Our target is NusB, the transcription antitermination protein of the bacterium Geotoga petraea; the stretch used here may be one domain of it. NusB proteins help RNA polymerase read through termination signals, notably in ribosomal RNA genes.

Target sequence: MDISPVREFSFTILFQLNYRELNEEDIEFLIEENSKDAKLDQKSINQSKKYIQDLLSKREEIDNNIKKQLKNWKFERLGFVEKTSLRMGFYELEFKKNVPFKVAIDESIKLTKKYGEEKSIKFVNGLLDRFAKGIYSSNEG

The binder is a nanobody, a single antibody domain that reaches its target mainly through three loops, CDR1 to CDR3. Residues are numbered sequentially along each chain.

Starting nanobody: DVQLVESGGGLVQPGGSLRLSCAASESNYLKLDVAWYRQGPGEQRELVAVIQRSGRPWYADSVKGRFTISRDNAKNMVYLLMSNLRPEDTAVYYCNRLVPKPWGQGTQVTVSS

In silico complex, binder last:
């Protein structure tokens, strides 16, 4: 299954938010360190940097939106793969309106499938789908 | 494919200590950020400790002060020293990197009388 290389690289950096703060200096350092293994061209690395920086600038709103969808589950009890995939998906659904919502969801599911457990796929998909329906008027009548 | 081999688990009494080891089949695999995870019965896999490439560690609150993560670059090994073990530390412990990585088989740690 093809995963967007920019998203996958961004995932590896954003995953670290689960155990550290990420400021601009940290992002630069982590991109340099992780790009040696990623084999991405400079254009893709620059795209990932912009993606990560924008997401982080909106982190509190993204996390709050995830918390609202969780109902009876605590945000702090999410697995780190789920939390990271959800942050990326919620970010794209809310702030990357030029990306079709089905693409945003599918890409987060691909990341969850590659790095998480099978049971997490249904969970992540359900939250993203519910959030997307709340943002996008899917119909009327 | 890269193979991760966890070892050092076992049965230990509460208050005891164990040192877990993580080896990879490729020599450079463990020289970046390496993490220990654990999965207790019926639980999701959770991150326990990270050793960053810089050598800076991170620990989950549940293990701070009791667990120490370290790296031996000469041996291409990462270790988790677990002290003052409690029954709630019972789990299968796994080491891994972020991407790309298959999970190893893990090593069972059982803390019981």

How does this starting design sit? Much of it gathers around one target tyrosine, Y19. The binder's D33 in CDR1 hydrogen-bonds to it, while L47 in the framework and V50 and W58 in CDR2 rest against it; L47 and W58 also touch target F80. Next door, Q52 hydrogen-bonds to target R20. CDR3 covers a neighbouring patch: R97 forms a salt bridge with target D37, L98 meets F15, and V99 meets T12 and Y115. All the structures and binding effects discussed here are computed, not measured. Each variant is compared with the current lead, and replaces it only if it scores above it.

First question: what happens when L32K in CDR1 is joined to V99L in CDR3?

Prediction: the variant scores far above the starting design and becomes the current lead. L32 had only a marginal contact with target D37, whereas K32 forms a salt bridge with it. L99 keeps V99's contacts with T12 and Y115 and adds F11 and F15. The likely reason is opposite charge at one site and a larger greasy side chain at the other, but the pose also shifts and the edits are not separated.

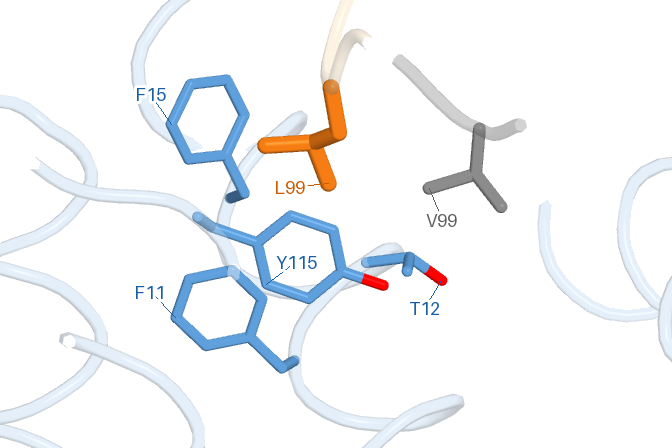
V99L, with the old side chain in gray, the new one in orange and target residues F11, T12, F15 and Y115 in blue. In every panel, a dashed line is a polar contact in that particular model; some don't hold up in repeat predictions, and the text doesn't count them.

Now stay in CDR3. Does L99I+K101S, a reshaped greasy side chain plus a shortened one, help?

Prediction: the effect is negative, and the current lead stays. I99 still touches F11, T12, F15 and Y115, just as L99 did. K101, however, had been lying against target K114, and S101 reaches nothing steadily. Serine is probably too short to replace that contact, though the change of shape at 99 may matter too.

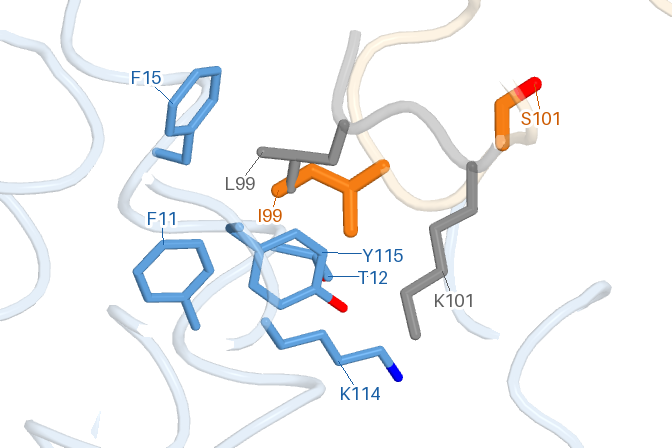
L99I+K101S, drawn with target residues F11, T12, F15, K114 and Y115.

What if D33 loses its charge and L98 gains an aromatic ring, as D33N+L98F?

Prediction: this pair is harmful, so the lead is unchanged. D33 had hydrogen-bonded to Y19, rested on it and formed a salt bridge with target R20; N33 has only faint contact with the target's L30 and E33. F98 keeps Q16 but loses F15 and Y19. Neutral asparagine cannot form that salt bridge, a plausible part of the cost, but the whole pose differs and the blame cannot be divided.

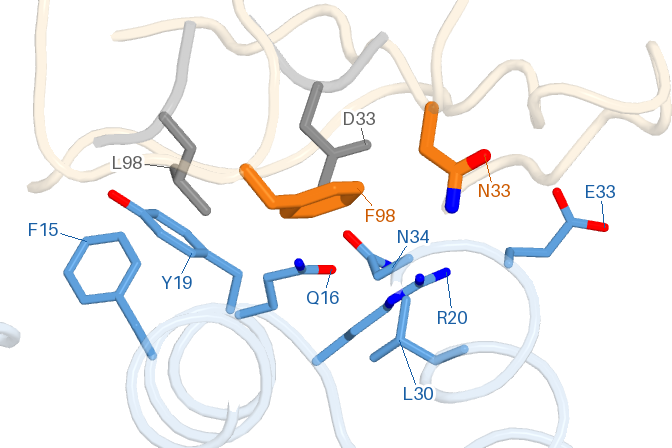
D33N+L98F, drawn with target residues F15, Q16, Y19, R20, L30, E33 and N34.

Can CDR2 carry more charge? Try Q52R alone.

Prediction: the edit is harmless, neither gain nor loss, and the lead stays. Q52 had rested on Y19. R52 instead forms a salt bridge with target E24 and hydrogen-bonds to the backbone of L22. Meanwhile the pose shifts and D33 loses its links to Y19 and R20. Perhaps the new charge pairing roughly pays for the lost one.

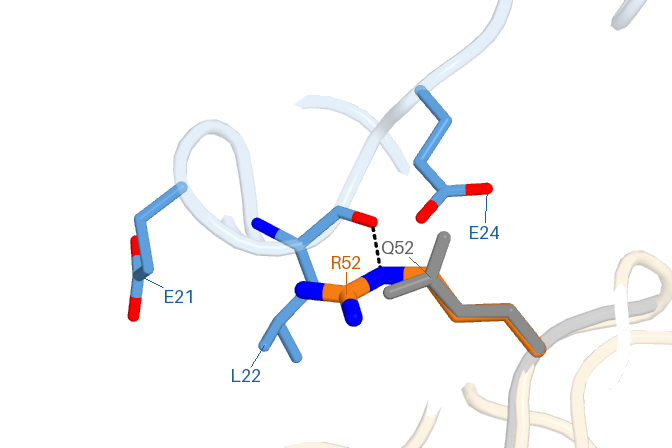
Q52R, drawn with target residues E21, L22 and E24.

Suppose D33 becomes aromatic while L98 becomes polar: D33Y+L98H?

Prediction: affinity decreases sharply, and the lead is kept. Y33 still rests on Y19 but gives up the hydrogen bond and the salt bridge with R20. H98 trades F15, Q16 and Y19 for a hydrogen bond to target N34, and W58 and Q52 both come away from Y19. Losing the acid and a greasy contact together probably hurts; which matters more is unknown.

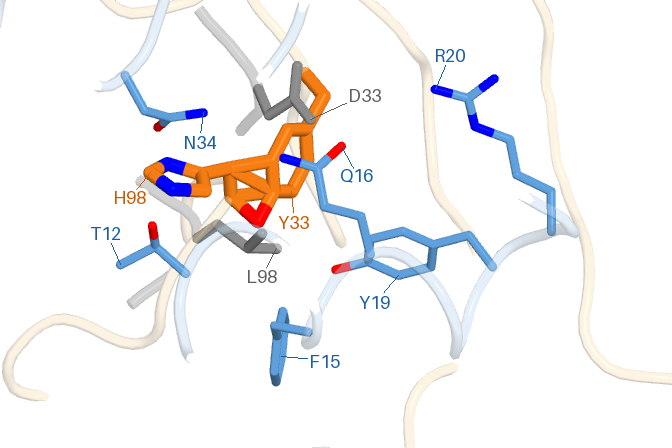
D33Y+L98H, drawn with target residues T12, F15, Q16, Y19, R20 and N34.

Two CDR2 positions now change together. What does Q52M+W58Q do?

Prediction: the variant falls far below the lead, which stands. Neither M52 nor Q58 holds a steady target contact, where Q52 had met Y19 and W58 had met Y19 and F80. D33 also lets go of Y19, and a regained salt bridge between R97 and D37 does not rescue the score. The loss of tryptophan's broad aromatic surface is a likely factor, though the pair leaves it unproven.

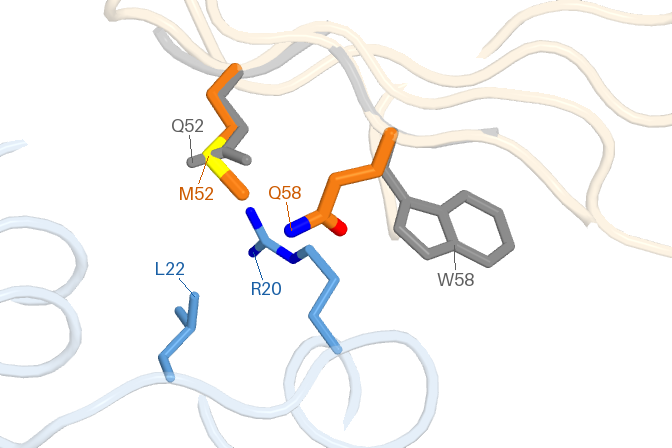
Q52M+W58Q, drawn with target residues R20 and L22.

Position 98 returns, this time alone. Is L98V, a slightly smaller greasy side chain, an improvement?

Prediction: yes, it outperforms the lead in silico and takes its place. V98 keeps the contacts with F15 and Y19 and drops only the one with Q16. The contacts alone do not show why less should be better; a compact side chain may simply fit more comfortably here.

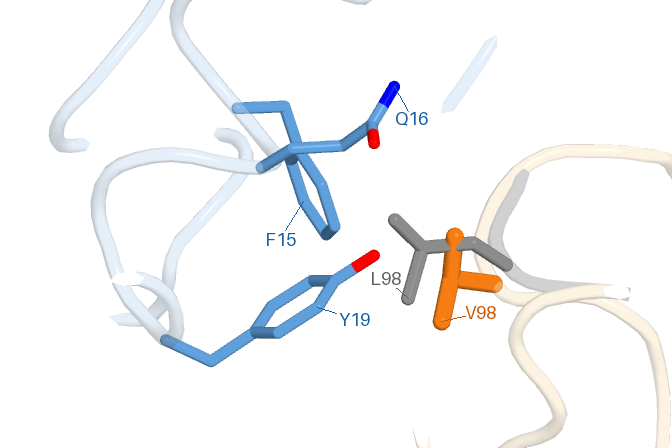
L98V, drawn with target residues F15, Q16 and Y19.

What if the greasy L99 becomes a charged lysine, L99K?

Prediction: the edit is harmful, and the lead does not move. L99 had touched F11, T12, F15 and Y115; K99 holds none of them, and Q52 loses its hydrogen bond to R20. With nothing else edited, the likeliest reading is that a charged side chain is poorly suited to this largely aromatic pocket.

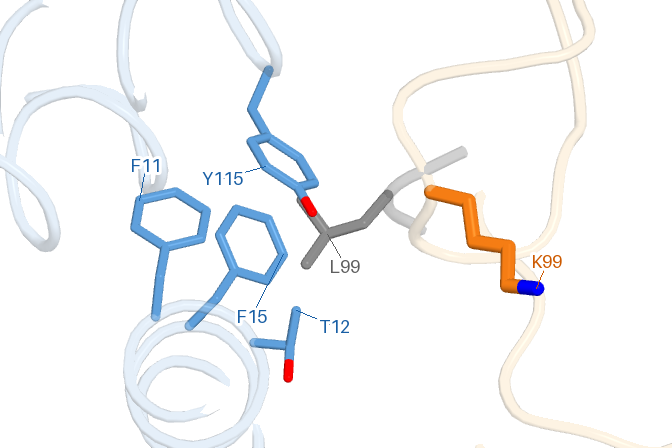
L99K, drawn with target residues F11, T12, F15 and Y115.

Does Q52R behave differently in the newer lead, accompanied by L30F in CDR1?

Prediction: the pair scores level with the lead, so nothing is carried forward. Residue 30 touches nothing before or after. R52 still lies against Y19 and R20, but Q52's hydrogen bonds to R20 and to the backbone of Y19 are gone, and two positive charges now sit close together. K101 gains contact with K114, which may help balance the account.

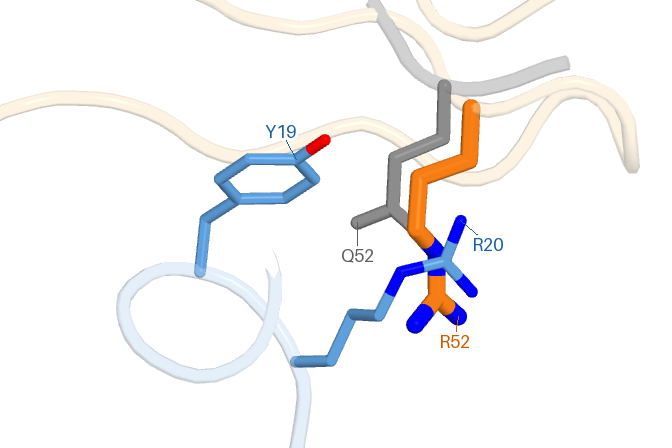
Q52R, drawn with target residues Y19 and R20.

How much does W58 matter by itself? Consider W58L.

Prediction: a great deal, for the variant scores far below the lead, which remains. L58 still touches Y19 but loses F80, and Q52 no longer rests on Y19. Leucine is greasy but smaller and not aromatic, so it probably covers these two target rings less well.

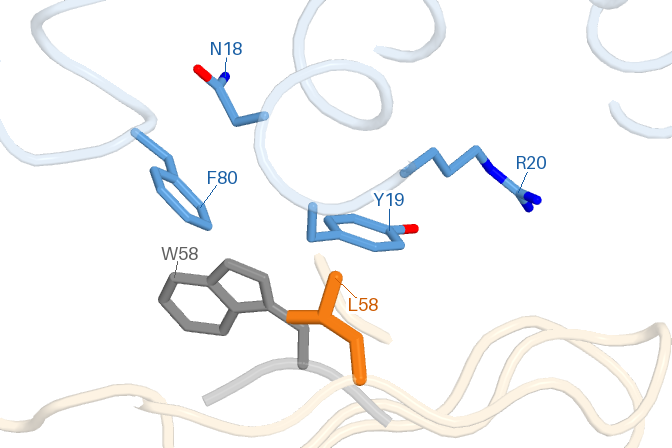
W58L, drawn with target residues N18, Y19, R20 and F80.

Would a ring at 52 and an acid at 99, Q52Y+L99E, be tolerated?

Prediction: no, predicted affinity decreases greatly and the lead holds. Y52 keeps a hydrogen bond to R20 and reaches F29, L30 and E33 of the target, but E99 retains only a slight brush with F15. A negative charge probably suits the greasy pocket badly, although the pose is different and Q52Y may contribute.

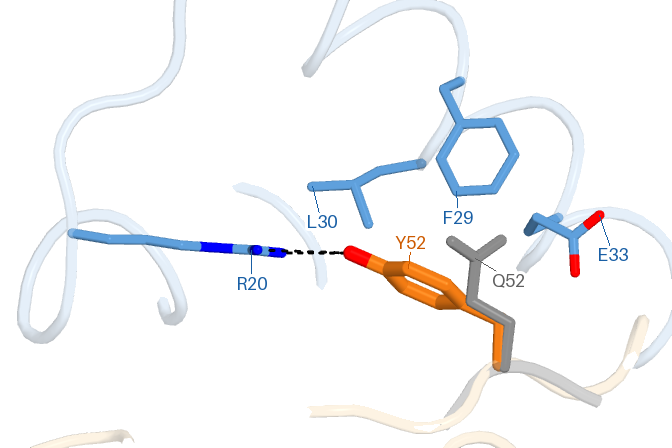
Q52Y, drawn with target residues R20, F29, L30 and E33.

What can be expected of N28S+P100G, one edit in CDR1 and one in CDR3?

Prediction: the effect is positive, and this variant becomes the current lead. Yet neither position touches the target steadily, before or after. The one listed gain is a hydrogen bond from K101 to the backbone of K114. Flexible glycine beside K101 might ease that contact, but the evidence is thin and N28S cannot be ruled out.

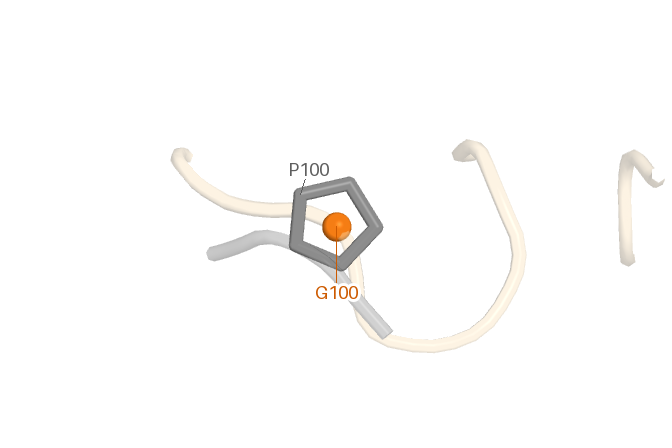
P100G, with no target residue close enough to be drawn.

Do more polar groups at the heart of CDR3 help, as in V98Y+L99Q?

Prediction: the variant underperforms the lead by a wide margin and is set aside. Y98 actually gains contacts, with T12 and with hydrogen bonds to Q16 and N34, while Q99 hydrogen-bonds to T12 but loses F11. More contacts, then, need not mean a better score. Polar glutamine may be a poor match for the greasy pocket, but the larger Y98 could equally be at fault.

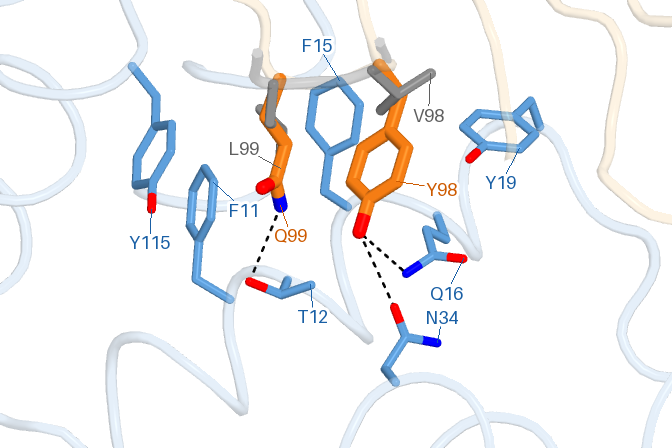
V98Y+L99Q, drawn with target residues F11, T12, F15, Q16, Y19, N34 and Y115.

Do residues away from the interface matter? Take Y29F+P57L.

Prediction: the pair is harmful, and the lead stays. None of these side chains, old or new, steadily touches the target, so the contacts do not explain the drop.

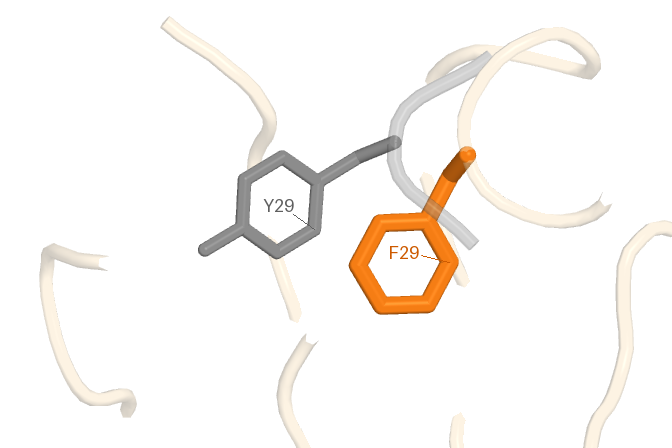
Y29F, with no target residue close enough to be drawn.

Finally, what if the charge at 32 is reversed and 98 is enlarged, K32D+V98F?

Prediction: the variant scores far below the lead, which is kept. K32's salt bridge with D37 disappears, and D32 touches nothing steadily. F98 holds F15 and gains Q16 but loses Y19. Placing an acid near the acidic D37 is a likely cost, with F98 a possible accomplice.

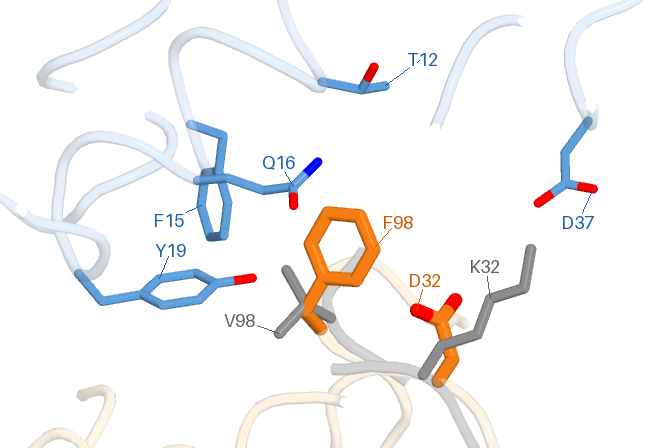
K32D+V98F, drawn with target residues T12, F15, Q16, Y19 and D37.

The overall best is therefore the N28S+P100G variant, which also carries L32K, V99L and L98V. It is predicted to score far above the starting design.

Final nanobody: DVQLVESGGGLVQPGGSLRLSCAASESSYLKKDVAWYRQGPGEQRELVAVIQRSGRPWYADSVKGRFTISRDNAKNMVYLLMSNLRPEDTAVYYCNRVLGKPWGQGTQVTVSS

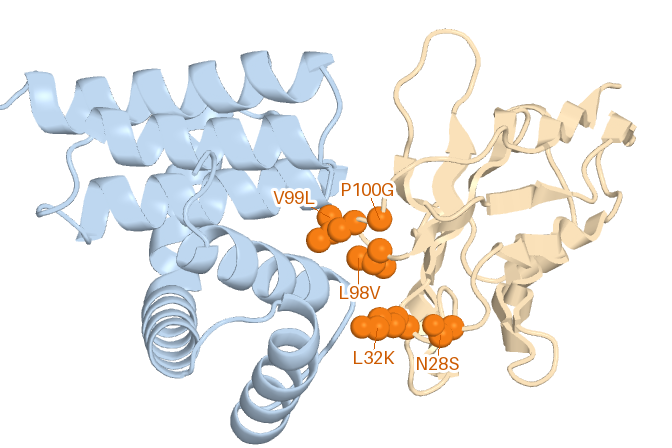
The whole final complex, with the target in pale blue, the binder in pale orange and the side chains that differ from the start as orange spheres.

So what does this target want from a binder? The predictions favor a broad aromatic side chain at 58, set against Y19 and F80; tryptophan's value is among the clearest lessons, since W58L failed alone. They favor a greasy side chain at 99 for the pocket of F11, T12, F15 and Y115. Lysine failed there alone, and glutamate and glutamine failed in pairs, as did isoleucine, so leucine's shape may matter too. At 98, compact valine beat leucine, while phenylalanine, histidine and tyrosine appeared only in losing pairs. Charge should complement the target: a positive residue at 32 faces D37, and an acid at 33 serves Y19 and R20, though both lessons rest on paired edits. Position 52 accepts glutamine or arginine about equally. Keeping K101 near K114 looks sensible but is unproven. Above all, avoid putting charge into the greasy pocket, trimming W58, or counting contacts as if each were a gain.